Biochemist: The target is Craniofacial development protein 2-like from Plakobranchidae, possibly just one domain of it.

Target sequence: MDLNIILVYVPTSTSSEEEIKTFYEELEKAMSECTSQDPLIIMGDFNAKVGHHGNEKAVGKHGLGIKNEQGEQLVTWCDEHGLIIGNTCFEQPARRKWTWKQPGYNARNQIDFILVKERFRNALLSAKSYPGADCYSDHIPVIAKFRL

Starting minibinder: QLEIKYNNYYKIKEKKDSIELEPEVKKDNKPLSPIEKIKIGLDGNKIKSITLIYKYGKDESEIILLKVKLEN

Modelled complex:
Amino acid sequence: MDLNIILVYVPTSTSSEEEIKTFYEELEKAMSECTSQDPLIIMGDFNAKVGHHGNEKAVGKHGLGIKNEQGEQLVTWCDEHGLIIGNTCFEQPARRKWTWKQPGYNARNQIDFILVKERFRNALLSAKSYPGADCYSDHIPVIAKFRL
Amino acid sequence: QLEIKYNNYYKIKEKKDSIELEPEVKKDNKPLSPIEKIKIGLDGNKIKSITLIYKYGKDESEIILLKVKLEN
Repeated sequence: MDLNIILVYVPTSTSSEEEIKTFYEELEKAMSECTSQDPLIIMGDFNAKVGHHGNEKAVGKHGLGIKNEQGEQLVTWCDEHGLIIGNTCFEQPARRKWTWKQPGYNARNQIDFILVKERFRNALLSAKSYPGADCYSDHIPVIAKFRL
Repeated sequence: QLEIKYNNYYKIKEKKDSIELEPEVKKDNKPLSPIEKIKIGLDGNKIKSITLIYKYGKDESEIILLKVKLEN
């Protein structure tokens, strides 16, 4: 059994519609390298806010914040590919949900996600942010626990 | 400025109960990846956890595919 991990990073300040389209096209190309029967975990910085107010299958009830335009694109894309946004699926304190603190501002956002295929949703046991970790990034570590 | 990578330029460090992946190549003394480390926690041959640790942000998009072979 192969484990496929796709790491993503989308910067916040320069994403045009064409850049975002290219990002999803390349993400789809990376997914096409993965056998559909093997586990696939997509994780990283999507620069998107997905919230918790939609009726989409991809978004759980516990996402942080309010969905934005980039989040609508991500959620639609996840629905099209049978993916669940794992760190929206667990009831937990806000400190375990936010993943990024905007430098110089008091805003904390959930923009880093762990995506899993719908059929592997029950293998994802938790997805937590660790704001107390000692790192030099404005993003904090995210730890996903699995039973695979 | 969209930068897309399909290769595994990560150094693999195997430990008793984990695998650690760290970027192996740096370009112009700048990190190639915003990722400092990926830690895969194991219970035998089963995945127990995945930890993503960022180094810092950068201006370019990145996609990295990692294939990890697990023996059953």

Structural biologist: All structures and changes in binding here are computed predictions, not measurements.

Biochemist: Do tryptophan in place of the binder's Ile63 and histidine in place of its Leu65 make the association less stable?

Structural biologist: Yes, predicted stability falls. Ile63 rests against the target's helical Phe23, Glu26 and Leu27, and Leu65 against target Ile6 and Glu33. The variant cannot be placed reliably; perhaps the rings fit these spaces poorly. The start remains the running best.

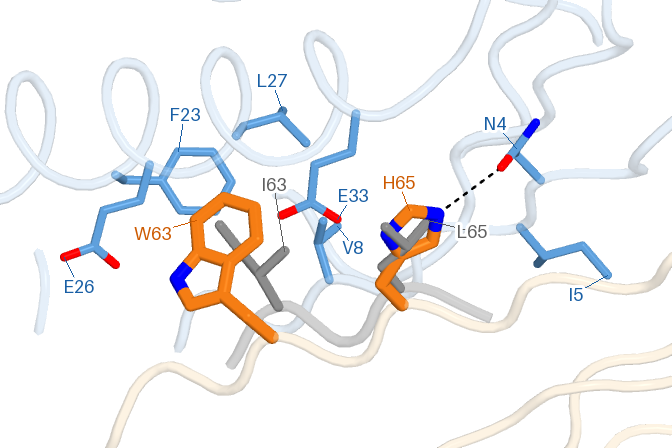
Trp63 and His65 near target Phe23, Leu27 and Glu33, with old side chains gray, new ones orange and target residues blue. Throughout, dashed lines are the polar contacts of just the one model drawn; only those that persist from model to model count as bonds in the text.

Biochemist: With tyrosine in place of Ile47 and asparagine in place of Ser61, might the binder be expected to bind more poorly?

Structural biologist: No, binding should be similar. Position 47 gives up target Leu3 and only grazes target Leu148, while Asn61 settles against target Pro11. The binder shifts and its backbone pairing rearranges, without net benefit. Neither change stays.

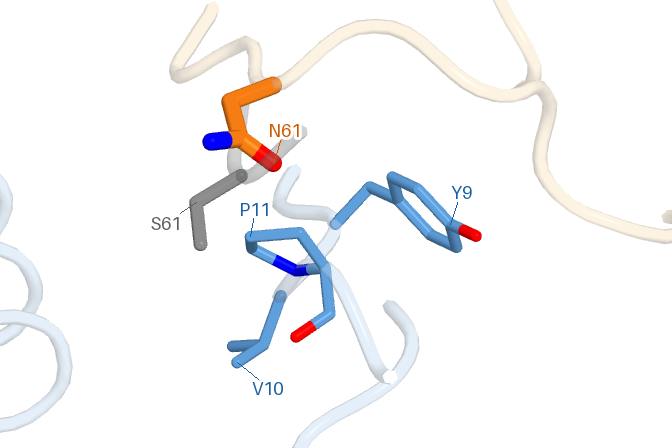
Asn61 near target Tyr9 and Pro11.

Biochemist: Would isoleucine in place of Ser61 and lysine in place of Leu65 tighten or loosen the grip?

Structural biologist: Neither, the predictions suggest. Ile61 reaches target Pro11, Glu19 and Phe23. Lys65 trades nonpolar contact for a salt bridge to target Glu33 and a hydrogen bond to target Ala30's backbone, while binder Lys67 loses its hydrogen bonds. Gains and losses may cancel, and both changes are dropped.

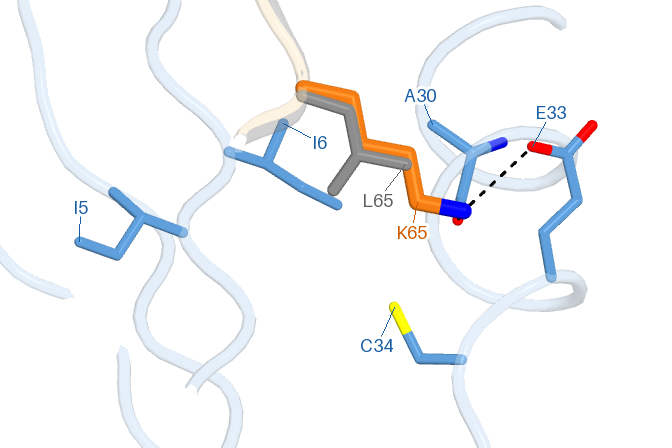
Lys65 near target Ile6, Ala30 and Glu33.

Biochemist: Say whether serine in place of Pro34, with leucine in place of Ile38, hurts or helps.

Structural biologist: It helps predicted binding, giving a new running best. Ser34 still touches target Tyr9. Leu38, on a binder strand, keeps target Leu7 and adds target Ile5, perhaps covering that greasy strand better. Binder Asp59 and Ser61 also gain hydrogen bonds, so the credit cannot be assigned.

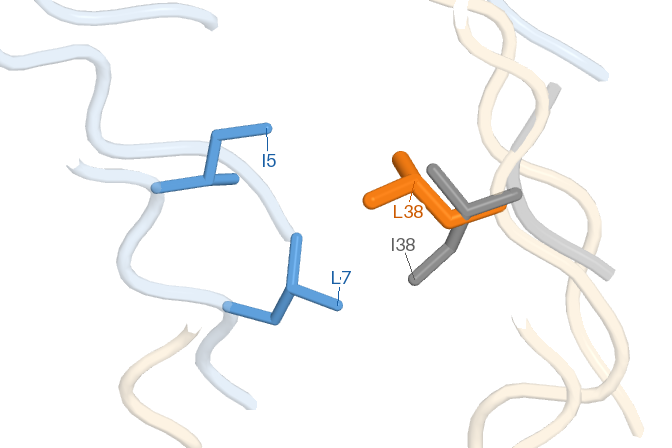
Leu38 beside target Ile5 and Leu7.

Biochemist: Do isoleucine in place of Ser61 and isoleucine in place of Val68 destabilize the complex?

Structural biologist: No, computed stability is about the same. Ile61 exchanges a hydrogen bond to target Thr14 for packing against it and target Phe23. Ile68 keeps its backbone bond to target Leu3 and adds side-chain contact. The added packing may merely offset lost hydrogen bonds, and neither change is kept.

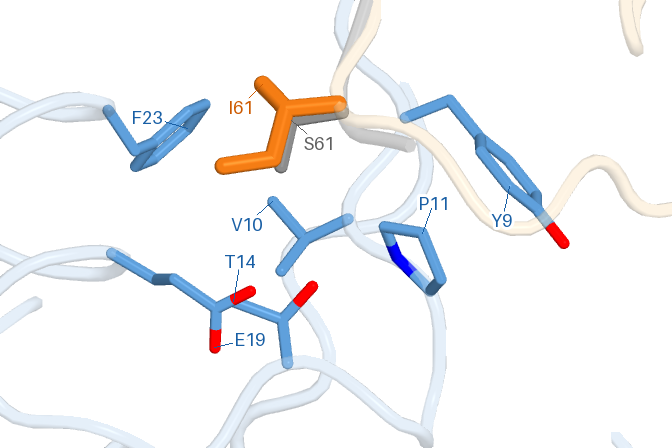
Ile61 near target Thr14 and Phe23.

Biochemist: Should we expect poorer binding with isoleucine in place of Leu2 and glutamate in place of Tyr6?

Structural biologist: No, it should be similar. Position 2 loses target Glu26, and Glu6 puts a like charge beside target Glu33, where tyrosine donates a hydrogen bond. Both look unfavorable, so the contacts don't explain the tolerance. The running best stands.

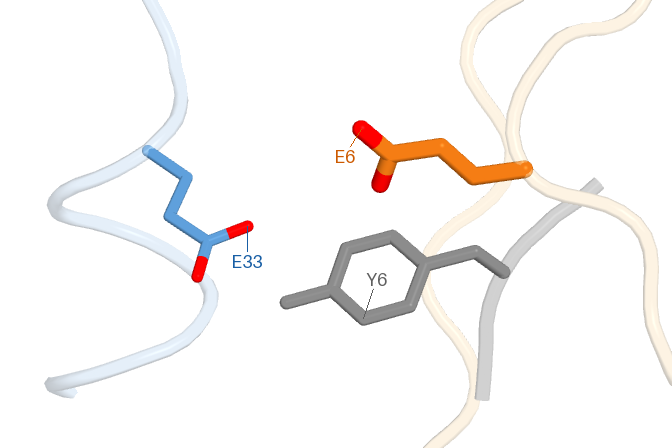
Glu6 beside target Glu33.

Biochemist: Would methionine in place of Leu2 and lysine in place of Glu62 tighten or loosen the hold?

Structural biologist: Loosen it, in the prediction, so both are discarded. Met2 loses target Glu26, while Lys62 keeps the backbone bond to target Tyr9. Binder Lys58 and Asp59 lose backbone bonds to target Tyr9 and Ser13, hinting that the charge reversal unsettles their loop.

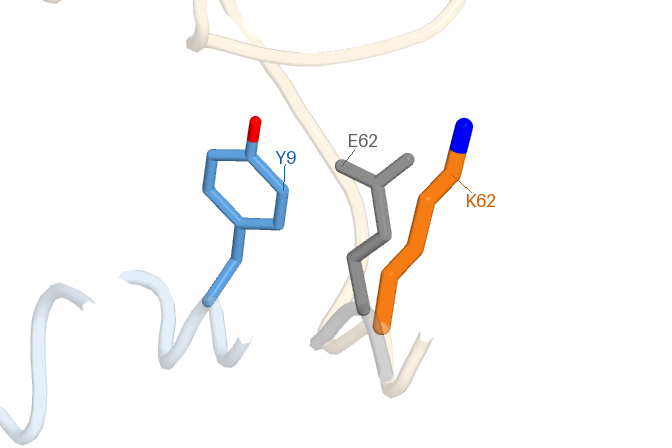
Lys62 beside target Tyr9.

Biochemist: Does alanine in place of Leu32, with proline in place of Ser34, hurt or help?

Structural biologist: It is predicted to help, and both join Leu38 in the running best. Position 32 makes no steady target contact before or after, and position 34 touches target Tyr9 either way. The contacts offer no explanation, though the restored proline may stiffen the loop.

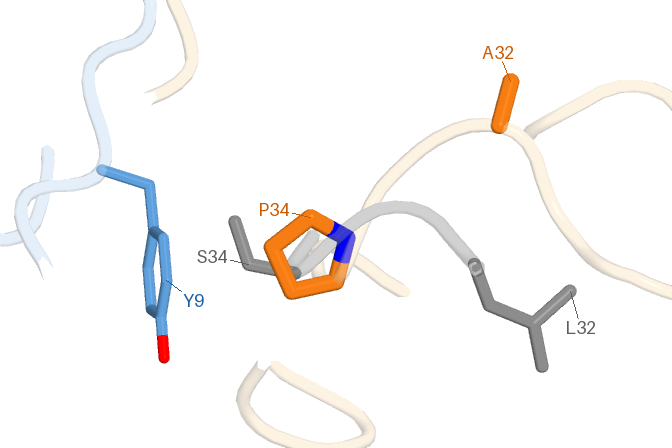
Pro34 and Ala32, with target Tyr9.

Biochemist: Do histidine in place of Leu52 and lysine in place of Leu65 make the association less stable?

Structural biologist: Yes, far less stable in the prediction, so neither stays. His52 keeps the backbone bond to target Val142, but sets a polar ring against the target's nonpolar Met43 and Ile114. Lys65 trades target Ile6 for the salt bridge to target Glu33. Binder Leu2 and Ile4 also lose contacts with the target helix.

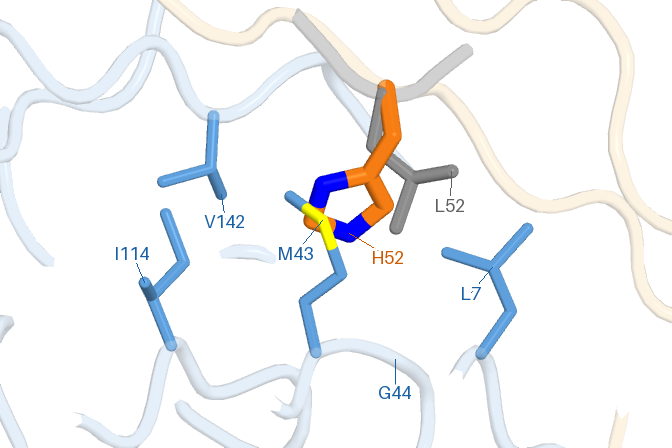
His52 near target Met43, Ile114 and Val142.

Biochemist: Might serine in place of Pro34 and histidine in place of Leu52 be expected to weaken binding?

Structural biologist: Yes, poorer binding is expected, and both are rejected. Ser34 still meets target Tyr9, and His52 target Met43 and Val142, but binder Ile50 loses target Ile5. A polar ring probably suits this greasy spot less than leucine, though serine may contribute.

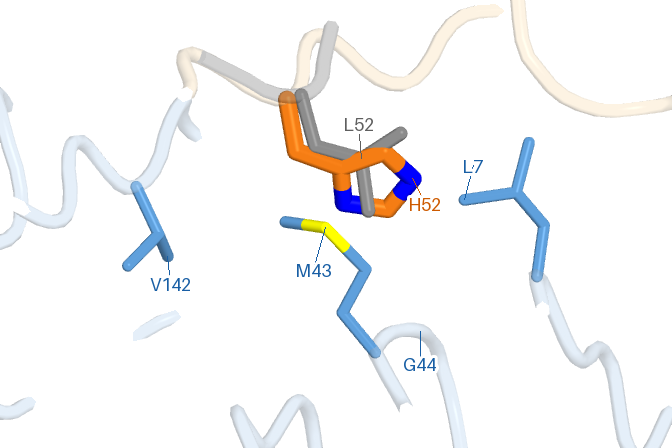
His52 near target Leu7, Met43 and Val142.

Biochemist: Would serine in place of Pro34 and lysine in place of Leu65 tighten or loosen the grip?

Structural biologist: Loosen it greatly, by prediction, so the running best holds. Ser34 retains target Tyr9. Lys65 bonds to target Ala30 and Glu33 but leaves target Ile6, and binder Leu2 and Ile4 again lose helix contacts. Lysine is tolerated earlier alongside Ile61, so its cost may depend on its surroundings.

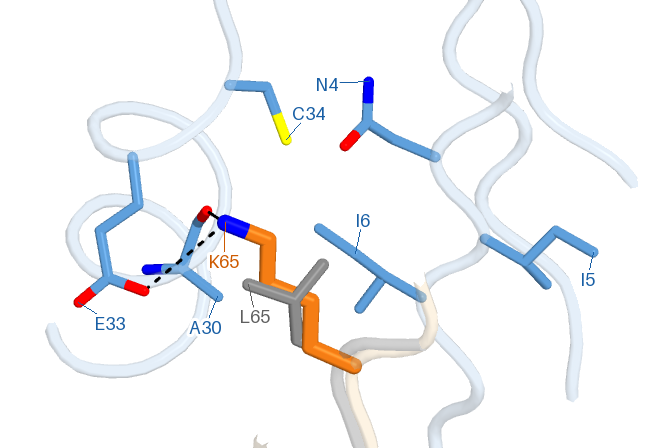
Lys65 near target Ile6, Ala30 and Glu33.

Biochemist: Say whether tryptophan in place of Tyr54, with isoleucine in place of Lys67, hurts or helps.

Structural biologist: It hurts predicted binding badly, and no dependable pose emerges. Tyr54 nestles against target His139 and hydrogen-bonds to target Asp112 and the backbone of target Asp45; tryptophan is bulkier and lacks the hydroxyl. Isoleucine cannot supply Lys67's bonds to target Asn4 and Glu33. Either could be responsible, and neither stays.

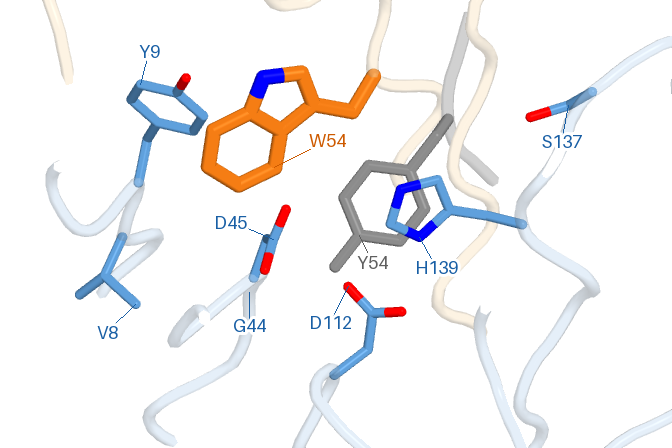
Trp54 near target Asp45, Asp112 and His139.

Biochemist: Do lysine in place of Tyr54 and aspartate in place of Ser61 destabilize the complex?

Structural biologist: Yes, computed stability drops sharply, so both go. Lys54 forms a salt bridge with target Asp45 and a hydrogen bond with target His139, but loses the ring's packing and the bond to target Asp112. Asp61 loses target Thr14. Charge pairing seems a poor substitute for tyrosine's fit, although aspartate may share the blame.

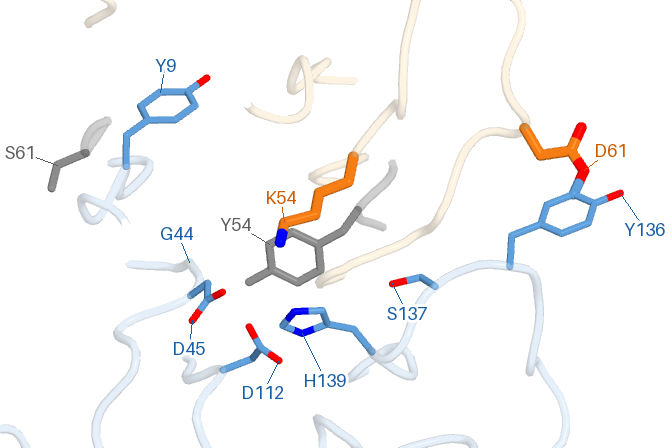
Lys54 and Asp61, with target Asp45, Asp112, Tyr136 and His139.

Biochemist: Might tyrosine in place of Val68 and tyrosine in place of Leu70 be expected to weaken binding?

Structural biologist: Yes, binding should be poorer, and neither is kept. Tyr68 retains the backbone bond to target Leu3, but Tyr70 moves onto that residue and loses the backbone bond to target Met1. The large rings may fray the end of the strand pairing.

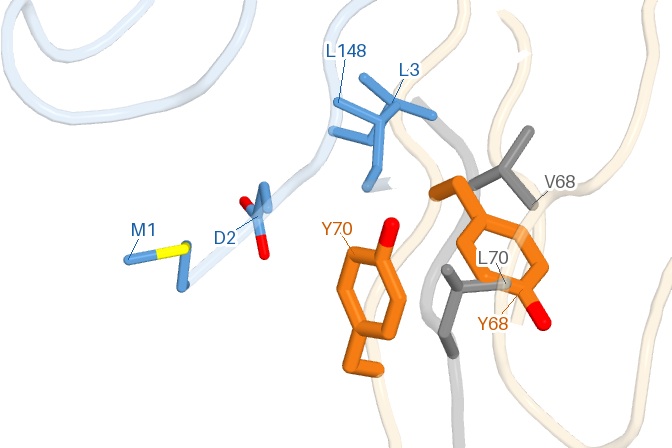
Tyr68 and Tyr70 near target Met1 and Leu3.

Biochemist: Would valine in place of Leu52 and phenylalanine in place of Leu66 tighten or loosen the hold?

Structural biologist: The modelled hold loosens, so both are dropped. Val52 still touches target Met43 but loses the backbone bond to target Val142, while Phe66 preserves leucine's contacts with target Ile5 and Leu7. Position 52 may need leucine's shape as well as its greasiness.

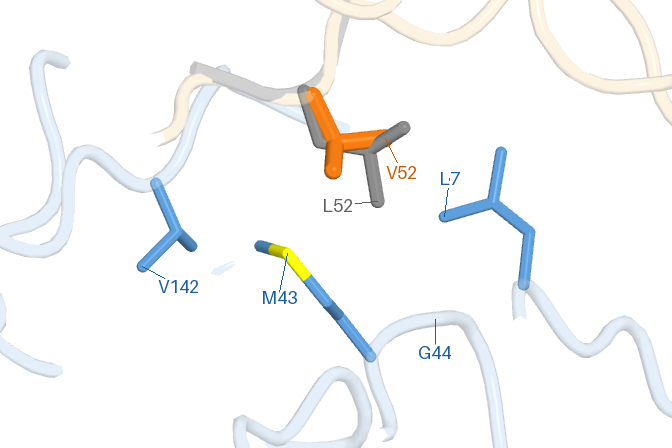
Val52 near target Met43 and Val142.

Biochemist: Does glutamate in place of Lys67, with arginine in place of Val68, hurt or help?

Structural biologist: It severely hurts predicted binding, leaving no trustworthy pose, so the running best stands. Glutamate cannot donate Lys67's hydrogen bonds to target Asn4 and the backbone of target Glu33. Arginine brings bulk and charge to where Val68 pairs with the target's nonpolar Leu3. Either might disrupt the strand.

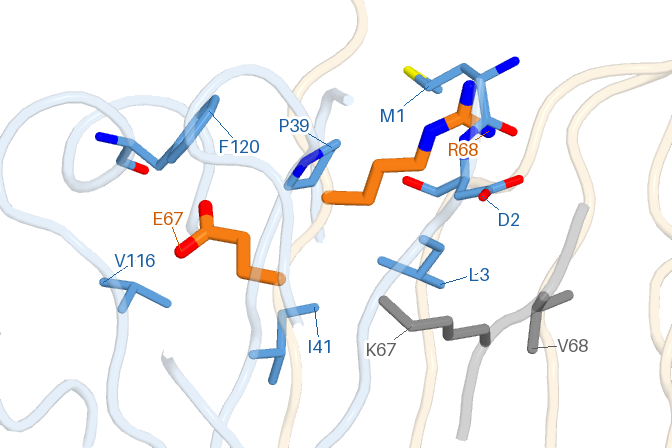
Glu67 and Arg68 laid onto the running best's pose, near target Asp2, Leu3 and Ile41.

Biochemist: Do lysine in place of Ser49 and tyrosine in place of Ile64 make the association less stable?

Structural biologist: No, predicted stability rises, and both enter the running best. Lys49 keeps target Lys145 and adds target Ile143, plausibly through its long hydrocarbon stem. Tyr64 keeps both backbone bonding and packing with target Leu7. Binder Tyr10 gains target Leu7 and binder Leu38 gains target Met43, so the benefit may be partly indirect.

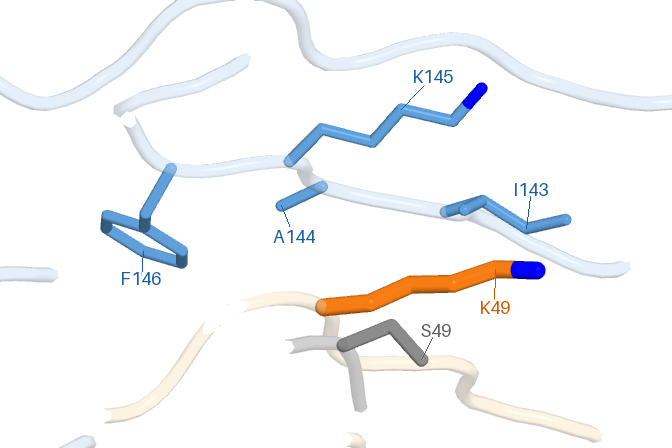
Lys49 near target Ile143 and Lys145.

Biochemist: Should we expect poorer binding with leucine in place of Tyr10 and lysine in place of Glu60?

Structural biologist: Yes, much poorer binding is expected, and neither stays. Leu10 loses tyrosine's contact with target Leu7, and binder Leu38 loses target Met43. Position 60 only brushes target Tyr9 and Pro11 either way. Thinner nonpolar packing is a plausible cause, though the charge reversal could matter.

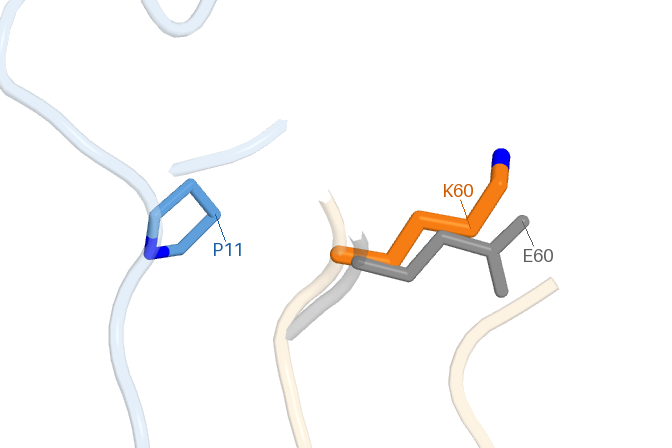
Lys60 near target Pro11.

Biochemist: Would histidine in place of Leu52 and isoleucine in place of Tyr64 tighten or loosen the grip?

Structural biologist: Loosen it considerably, the predictions say, so both are rejected. His52 again keeps its contacts while setting a polar ring against target Met43. Ile64 retains the backbone bond to target Leu7 but loses the side-chain contact. Every histidine variant at 52 fares worse, though each carries another change.

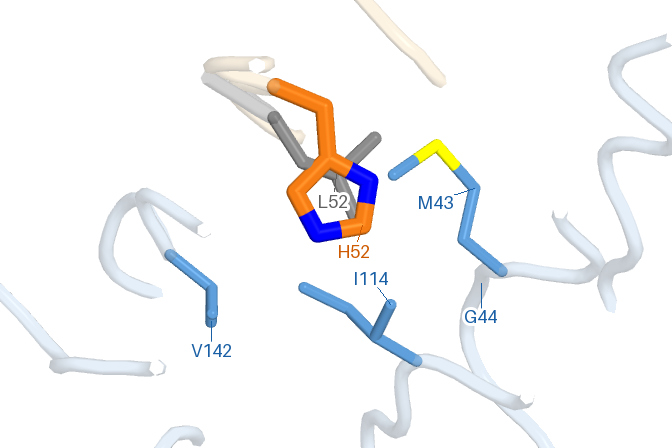
His52 near target Met43 and Val142.

Biochemist: Which design is best overall?

Structural biologist: The one carrying Ala32, Leu38, Lys49 and Tyr64, with Pro34 restored. It has a confidently modelled interface and is predicted to bind far better than the start.

Its sequence: QLEIKYNNYYKIKEKKDSIELEPEVKKDNKPASPIEKLKIGLDGNKIKKITLIYKYGKDESEIYLLKVKLEN

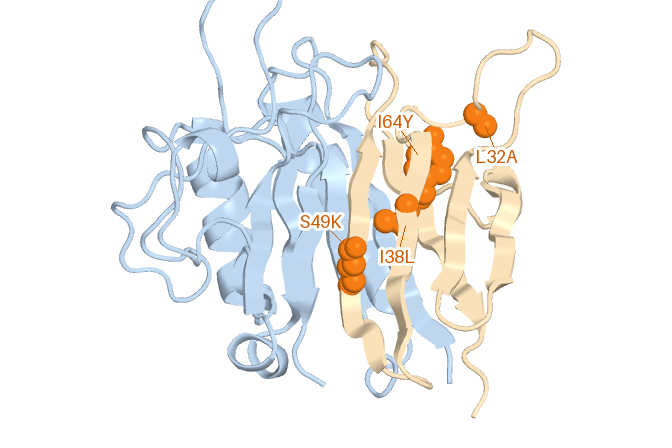
The final complex, target pale blue and binder pale orange, with side chains that differ from the start as orange spheres.

Biochemist: What does this target want from a binder?

Structural biologist: The predictions favor backbone pairing along two target strands: binder positions 48 to 52 against target Val142 to Phe146, and 62 to 70 against target Met1 to Tyr9. They favor nonpolar binder side chains at Leu38, Ile50 and Leu52 around target Met43, and at Ile63 and Leu65 against the target helix. Binder Tyr10 and Tyr64 cover target Leu7, and binder Lys49 lies along target Ile143. For polar contacts, they favor binder Tyr54 beside target Asp45, Asp112 and His139, and a donor such as binder Lys67 near target Asn4.

They disfavor histidine or valine at binder position 52, replacing Tyr54 or Lys67, and bulky residues at 68 and 70, and a new salt bridge does not reliably repay lost packing. Because the changes come in pairs, these single-position preferences remain inferences.